# Side-chain substitutions in a minibinder against a bacterial 2Fe-2S protein

The target is a bacterial 2Fe-2S iron-sulfur cluster binding domain-containing protein.

Target sequence: MSDDAVDVPFVARLAASGIDLFVPADRTLLDILIDADIDVSTSCEEGTCGSCEVPVIDGVPDHRDTVLTAEERASCAQILVCVSRSRTPMIVLDL

Starting binder sequence: SNNIILTKEQKDEIIRIFINTLIEVEGLDETKERFSEKAKEAFADRLMKYLIKQGYSEEDAKFGVEMFISMMNRYPSAVMLDFALKLLQ

Predicted complex (target, then binder):
């Protein structure tokens, strides 16, 4: 249906763990990481404190945080997993 | 609404179904920017049948098909083909 109304699923490839996780449109990347027992720092879970920052090896984040600067967002080198998603079908994370 | 958990072999086979469907319906025309409705419908049908044969419930299989189709609707064909090749790695 219309893309404007719904988030899109994507795959998070965890390079250090060696696994691929499917992130459905109706669940956050953080929720999926927790379900897979991936150790991620979580403080506010609202995208305001920066504690859930994870390095991005490949792919383009869909940034939804209020922490990163415009330059940091444009670099696509990091993502706040508690609120942000992916603009590409796959995003590769240093996890 | 449960997540689909796929084995590596299942992921590989789903990607093969995806590629074979595109070849059969679209041919090798790499200039198309978007998948045709015919290709999406053919893939949806084939993926649904595959997942049912693998033992997934109809609800879970439908969820997996809708996930993949929504990605095909959002992304250009070249982007989805690159994604498929990365998944095989």
């Amino acid at each position: 249906m219309s893309d404007d109304a719904v988030d899109v699923p994507f795959v998070a490839r965890l390079a250090a763990s060696g696994i691929d996780l499917f992130v459905p449109a109706d669940r956050t990347l953080l929720d999926i990481l927790i379900d897979a027992d991936i150790d991620v720092s979580t403080s506010c879970e609202e995208g305001t404190c920066g504690s859930c920052e994870v390095p991005v090896i490949d792919g383009v984040p869909d940034h939804r945080d209020t922490v990163l600067t415009a330059e940091e967002r444009a670099s696509c080198a990091q993502i706040l997993v508690c609120v942000s998603r992916s603009r590409t079908p796959m995003i590769v994370l240093d996890l | 609404s449960n997540n689909i958990i796929l084995t590596k072999e299942q992921k590989d086979e789903i990607i093969r179904i995806f590629i074979n469907t595109l070849i059969e319906v679209e041919g090798l025309d790499e200039t198309k920017e978007r998948f045709s409705e015919k290709a999406k419908e053919a893939f949806a049908d084939r993926l649904m049948k595959y997942l049912i044969k693998q033992g997934y419930s109809e609800e879970d299989a439908k969820f997996g098909v809708e996930m993949f189709i929504s990605m095909m609707n959002r992304y250009p064909s070249a982007v989805m083909l690159d994604f498929a090749l990365k998944l095989l790695q």

All structures and changes in binding described here are computed predictions, not measurements.

1. If the binder substitution Q89I is tested, it is predicted to come out behind the starting design. Glutamine and isoleucine alike only graze the target's R13 from this loop position, so the contacts do not explain the decline.

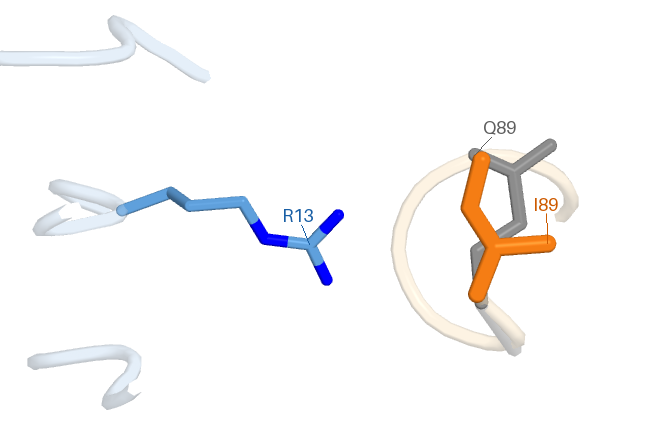
Q89I beside target R13, with the old side chain in gray, the new one in orange and target residues in blue, as in every close-up. Throughout, dashed lines are the polar contacts of just the one model drawn; the description keeps to bonds found in a majority of the models.

2. The M71E variant is predicted to bind far less avidly than the starting design. In the binder's helix 3, M71 rests against the target's P9 and P89; with glutamate, the complex cannot be modelled with confidence. The likely cause is the cost of burying a charge against proline rings, which offer it no polar partner.

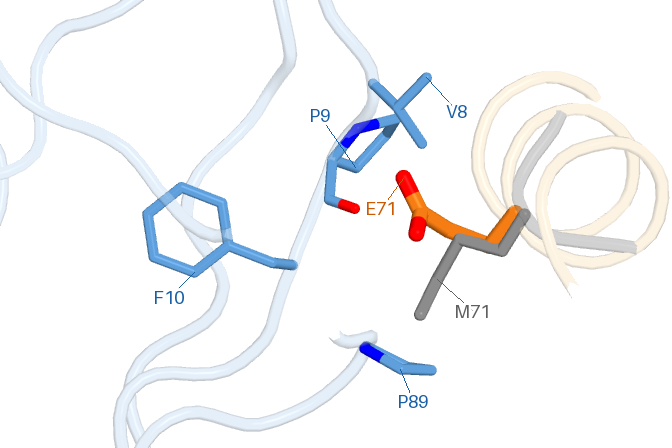
M71E laid onto the earlier design's pose, with target V8, P9, F10 and P89.

3. For M67L, we would expect weaker binding than that of the starting design. The helix 3 methionine lies against target P9 and F22, whereas leucine meets F22 and P24. The binder's Y75 also moves its hydrogen bond from the backbone of target R87 to that of P9. Leucine is similarly hydrophobic, so its shorter, branched shape may be what fits less well.

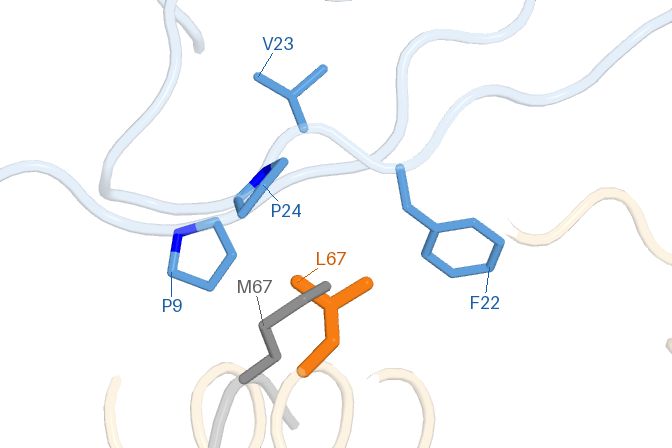
M67L with target P9, F22, V23 and P24.

4. With N3I and R74P together, predicted binding is diminished. The binder's N3 only brushes target I32, and isoleucine makes no lasting contact. Proline in helix 3 touches target V8 and P9 but cannot reproduce the arginine's hydrogen bonds to the backbone of target D3 and V6. The binder shifts, gaining contacts through M71 and Y75 while losing some through L6, F63 and M67. Proline may strain the helix, although this step does not separate the two substitutions.

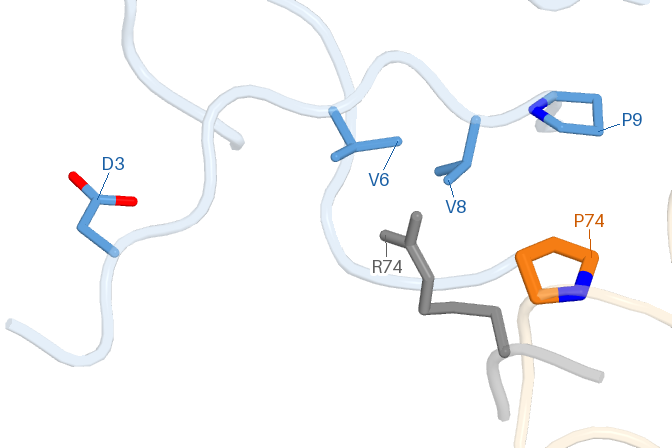
R74P with target D3, V6, V8 and P9.

5. Introducing Y75Q sharply lowers the binder's predicted affinity. From the loop after helix 3, the tyrosine lies against target R87, T88 and P89 and hydrogen-bonds to the R87 backbone. With glutamine, no reliable bound arrangement emerges. Glutamine can also form hydrogen bonds, which suggests that the missing feature is the broad aromatic surface.

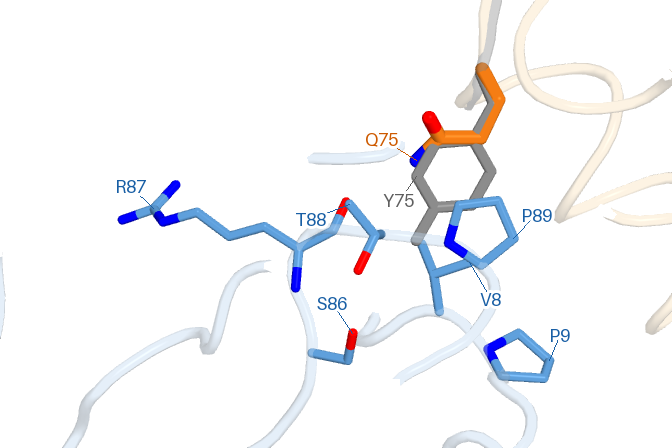
Y75Q laid onto the earlier design's pose, with target V8, P9, S86, R87, T88 and P89.

6. If R74Y and K86W are tested together, they are expected to fall behind the starting design. Tyrosine touches target V8 and P9 but gives up the arginine's hydrogen bonds. In helix 4, tryptophan spreads over target V11, R13, M90 and V92, at the price of a salt bridge to D58 and a backbone hydrogen bond to R13. The binder's Y75 also loses its hydrogen bond. The added packing apparently fails to repay these polar losses, but neither substitution can be blamed individually.

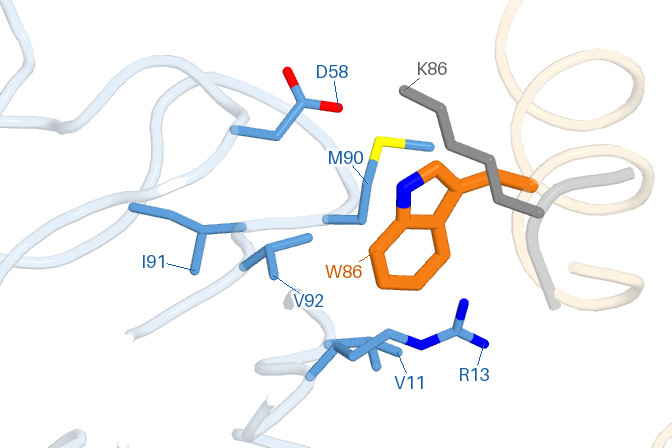
K86W with target V11, R13, D58, M90, I91 and V92.

7. The Y75F variant is predicted to bind about as well as the starting design, so tyrosine stays. Phenylalanine cannot hydrogen-bond to the backbone of target R87, but it stays against T88 and P89 and reaches V8. The binder's L87 gains a backbone hydrogen bond to target R13. Read alongside Y75Q, this suggests that the ring matters more than the hydroxyl.

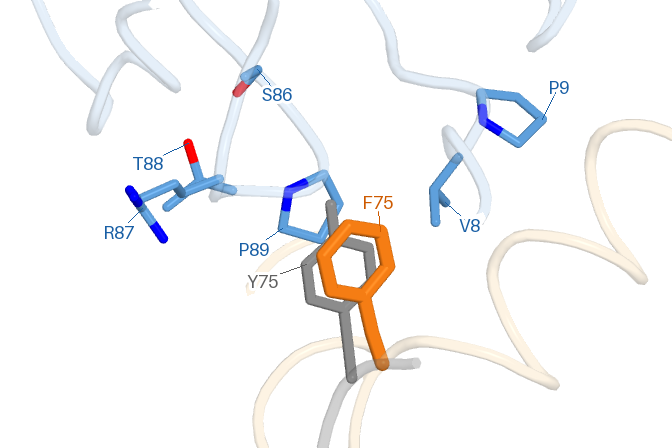
Y75F with target V8, P9, S86, R87, T88 and P89.

8. For E58K combined with L87V, we would expect stronger binding than that of the starting design, and both are carried forward. Binder position 58, in helix 3, has no lasting target contact with either charge. In helix 4, leucine's packing against target M90 gives way to valine's light touch on M90 and R13. Elsewhere, the binder's N3 settles against target L21 and F22 and hydrogen-bonds to the F22 backbone, while L6 leaves F22 and Y75 loses its hydrogen bond. A less negative binder may suit this acidic target, but the contribution of each substitution is unresolved.

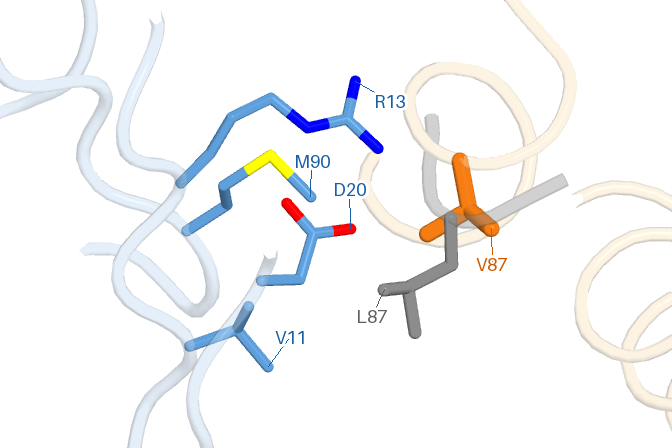
L87V with target V11, R13, D20 and M90.

9. With I4L, predicted binding is diminished relative to the best design so far. Both isomers touch target F22 from the binder's N-terminal loop. However, the binder's N3 loses its packing on target L21 and F22, and M71 also leaves F22, although Y75 gains target V8. Isoleucine's branching near the backbone may hold this segment in a more favorable shape.

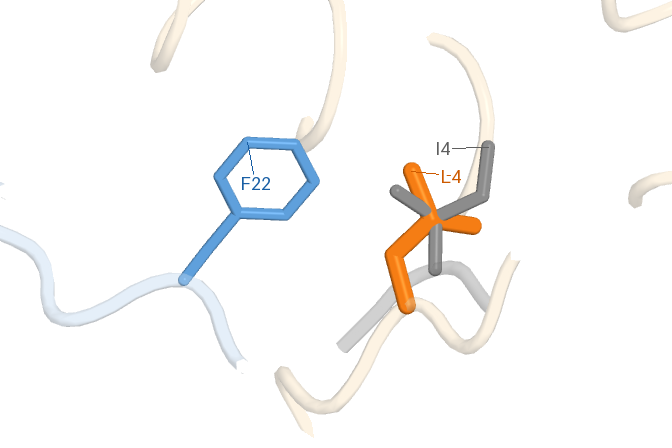
I4L with target F22.

10. Introducing R74H lowers predicted affinity. In the best design so far, the arginine lies against target V8 and P9; histidine retains only V8, and the binder's N3 loses its packing on target F22. A rigid ring may follow this surface less readily than a flexible chain.

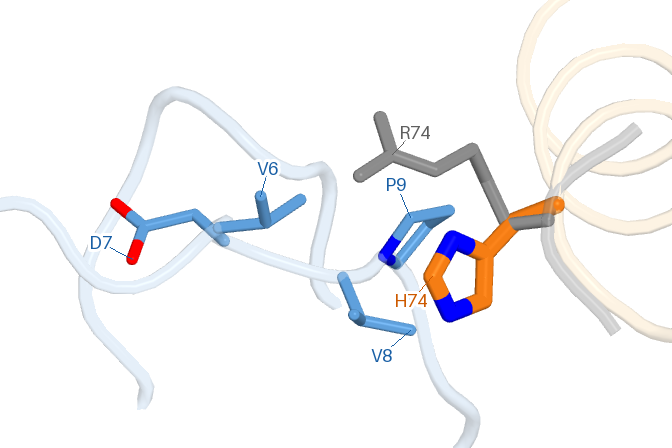
R74H with target V6, D7, V8 and P9.

11. If R74N is tested, it is predicted to come out ahead of the best design so far, and it is retained. Asparagine keeps the contacts with both target V8 and P9, and the binder's F68 now reaches target F22. The position evidently needs neither length nor positive charge. A compact side chain without a ring may let helix 3 seat more closely.

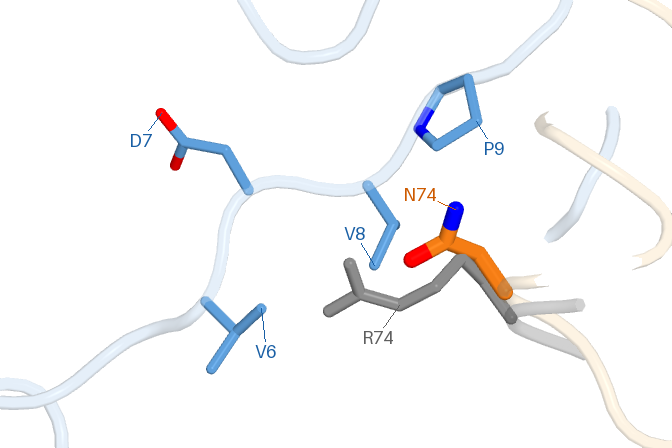
R74N with target V6, D7, V8 and P9.

12. The K11F variant is predicted to bind more avidly than the best design so far and replaces it. The helix 1 lysine forms a salt bridge with target D20 but also sits near the positive R13. Phenylalanine removes both charge interactions and nestles among target V11, D20, F22 and M90. The binder's N3 lets go of target L21 and F22, while I5 gains L21 and A36, and L6 forms a backbone-to-backbone hydrogen bond with D20. Covering this largely nonpolar patch, with less repulsion from R13, appears to be worth more than the salt bridge.

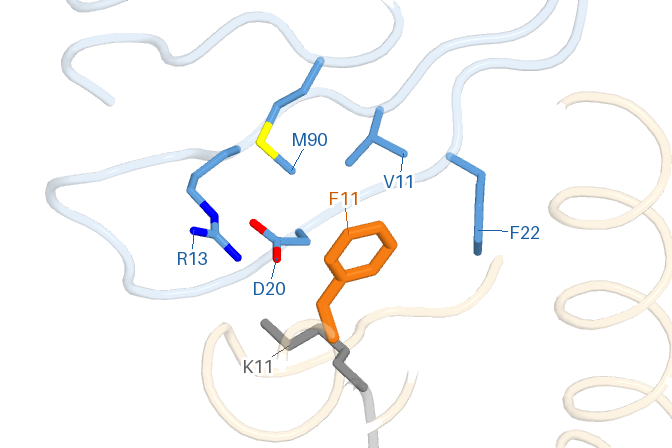
K11F with target V11, R13, D20, F22 and M90.

13. For K8W combined with N74L, we would expect binding on par with the best design so far, and neither is adopted. The helix 1 lysine lies against the like-charged target R13 and shares a backbone hydrogen bond with G18. Tryptophan covers target R13, L14, A15, G18 and I19, and hydrogen-bonds to D20 and the I19 backbone. Leucine meets target V8 and P9, as asparagine does. The wider contact brings no net gain, though opposing effects of the two substitutions cannot be excluded.

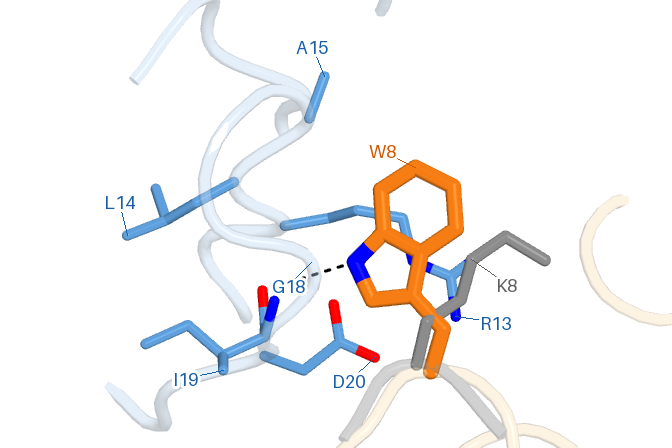
K8W with target R13, L14, A15, G18, I19 and D20.

14. With F83W, predicted binding is preserved, and phenylalanine stays. The larger ring in helix 4 keeps target P89 and M90 and adds V11, but the binder's V87 loses its contact with M90. The site seems to accept either aromatic residue, with one contact traded for another.

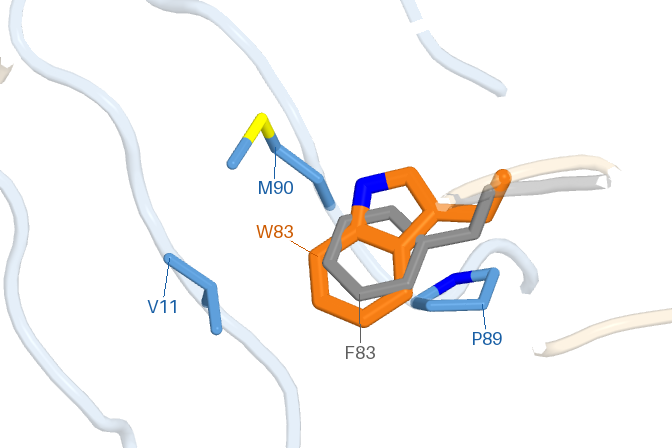
F83W with target V11, P89 and M90.

15. Introducing K8D leaves predicted affinity about the same, and the substitution is set aside. Aspartate turns the repulsion from target R13 into a salt bridge, keeps the backbone bond with G18 and adds a hydrogen bond to the I19 backbone. It also brings a negative charge close to target D20. With opposite charges side by side on the target, either charge on the binder probably meets offsetting attraction and repulsion.

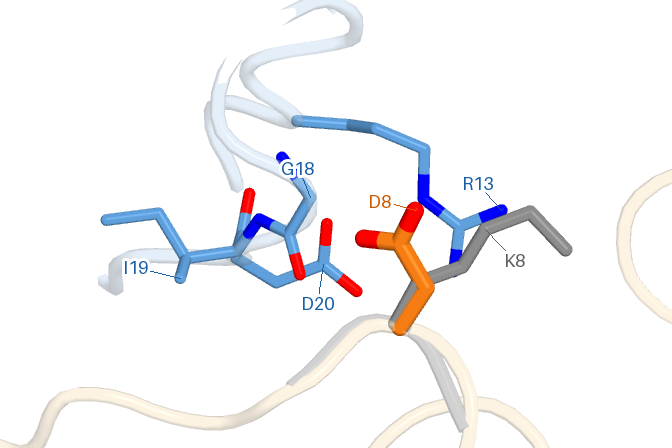
K8D with target R13, G18, I19 and D20.

16. If S70E is tested, it is expected to come out level with the best design so far, which remains unchanged. In helix 3, serine hardly reaches target P9. Glutamate rests against it, but the binder's M67 and N74 both lose that proline, so packing seems to be redistributed without being improved.

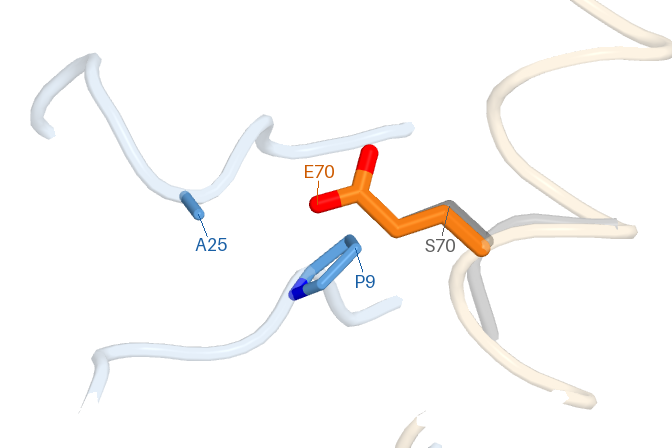
S70E with target P9 and A25.

17. The M71I variant is predicted to bind about as well as the best design so far, and methionine is kept. By this step, methionine touches target P9, F10, V11, F22 and P89, of which isoleucine retains P9, F10 and F22. The binder's F63, M67 and V87 also lose contacts, while Y75 gains a hydrogen bond to the backbone of target T88. Given the result with glutamate, nonpolar character seems to matter more here than exact shape.

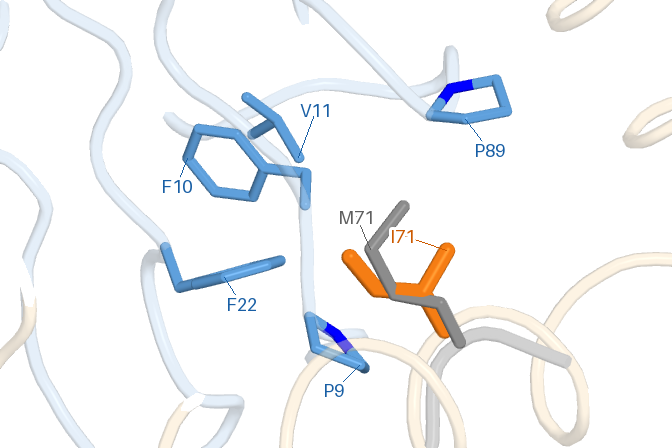
M71I with target P9, F10, V11, F22 and P89.

18. For M80V, we would expect weaker binding than that of the best design so far. Methionine reaches from helix 4 to target P89, whereas valine makes no lasting contact. The binder's L6 and F11 also lose target F22, and V87 loses M90. The long side chain may both cover the proline and support the packing around it.

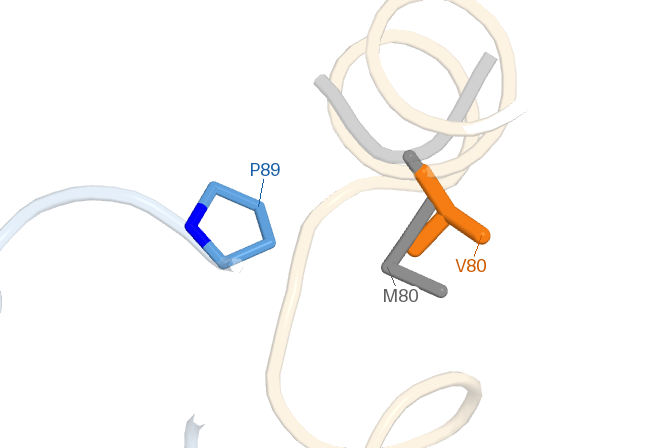
M80V with target P89.

19. With L6V, predicted binding is preserved, and leucine is kept. Valine retains this loop's backbone-to-backbone hydrogen bond with target D20, and packs against D20 in place of F22. The binder's F63 and M67 lose target P24 and P9, respectively. The tolerance suggests that this position contributes substantially through its backbone.

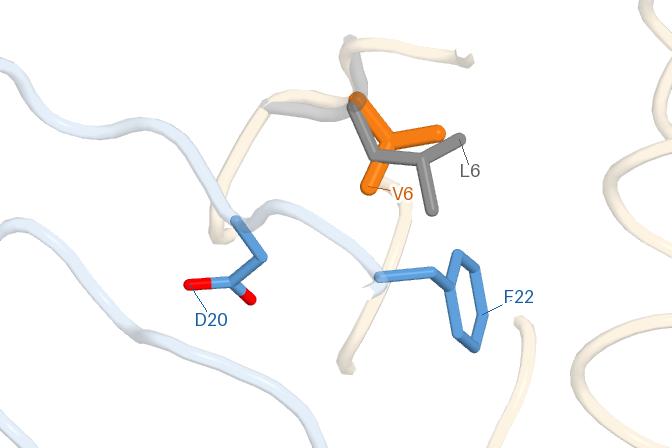
L6V with target D20 and F22.

The best design overall is that of step 12, which carries K11F, E58K, R74N and L87V. Its interface is modelled with confidence, and it is predicted to bind far better than the starting design.

Final binder sequence: SNNIILTKEQFDEIIRIFINTLIEVEGLDETKERFSEKAKEAFADRLMKYLIKQGYSKEDAKFGVEMFISMMNNYPSAVMLDFALKVLQ

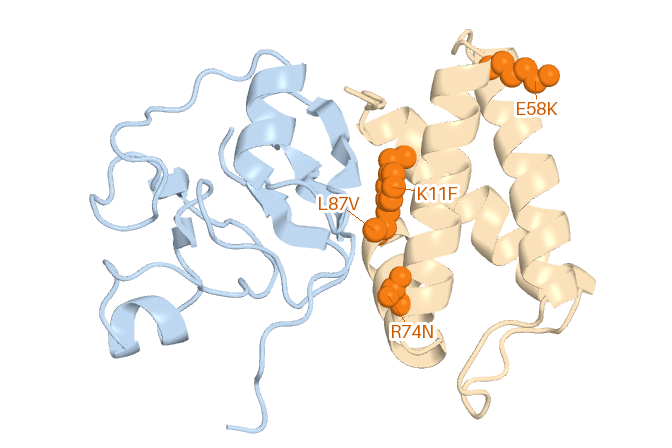
The final complex, with the target in pale blue, the binder in pale orange and the side chains that differ from the start as orange spheres.

The predictions favor a binder that covers the target's nonpolar surface around V8, P9, V11, F22, P89 and M90. On the binder, this calls for phenylalanine at 11, methionine at 67 and 80, methionine or isoleucine at 71, and aromatic rings at 75 and 83. Asparagine is favored over arginine or histidine at 74, and isoleucine over leucine at 4, beside the segment whose backbone pairs with target D20. Lysine at 58 and valine at 87 are supported only as a pair.

The predictions weigh most heavily against a negative charge at binder position 71 and loss of the ring at 75. They also disfavor shortening the methionines at 67 and 80, and placing isoleucine at 89. Additional contacts at positions 8, 70 and 83 bring no predicted gain, so a new contact is best judged together with the repulsion it introduces and the packing it displaces.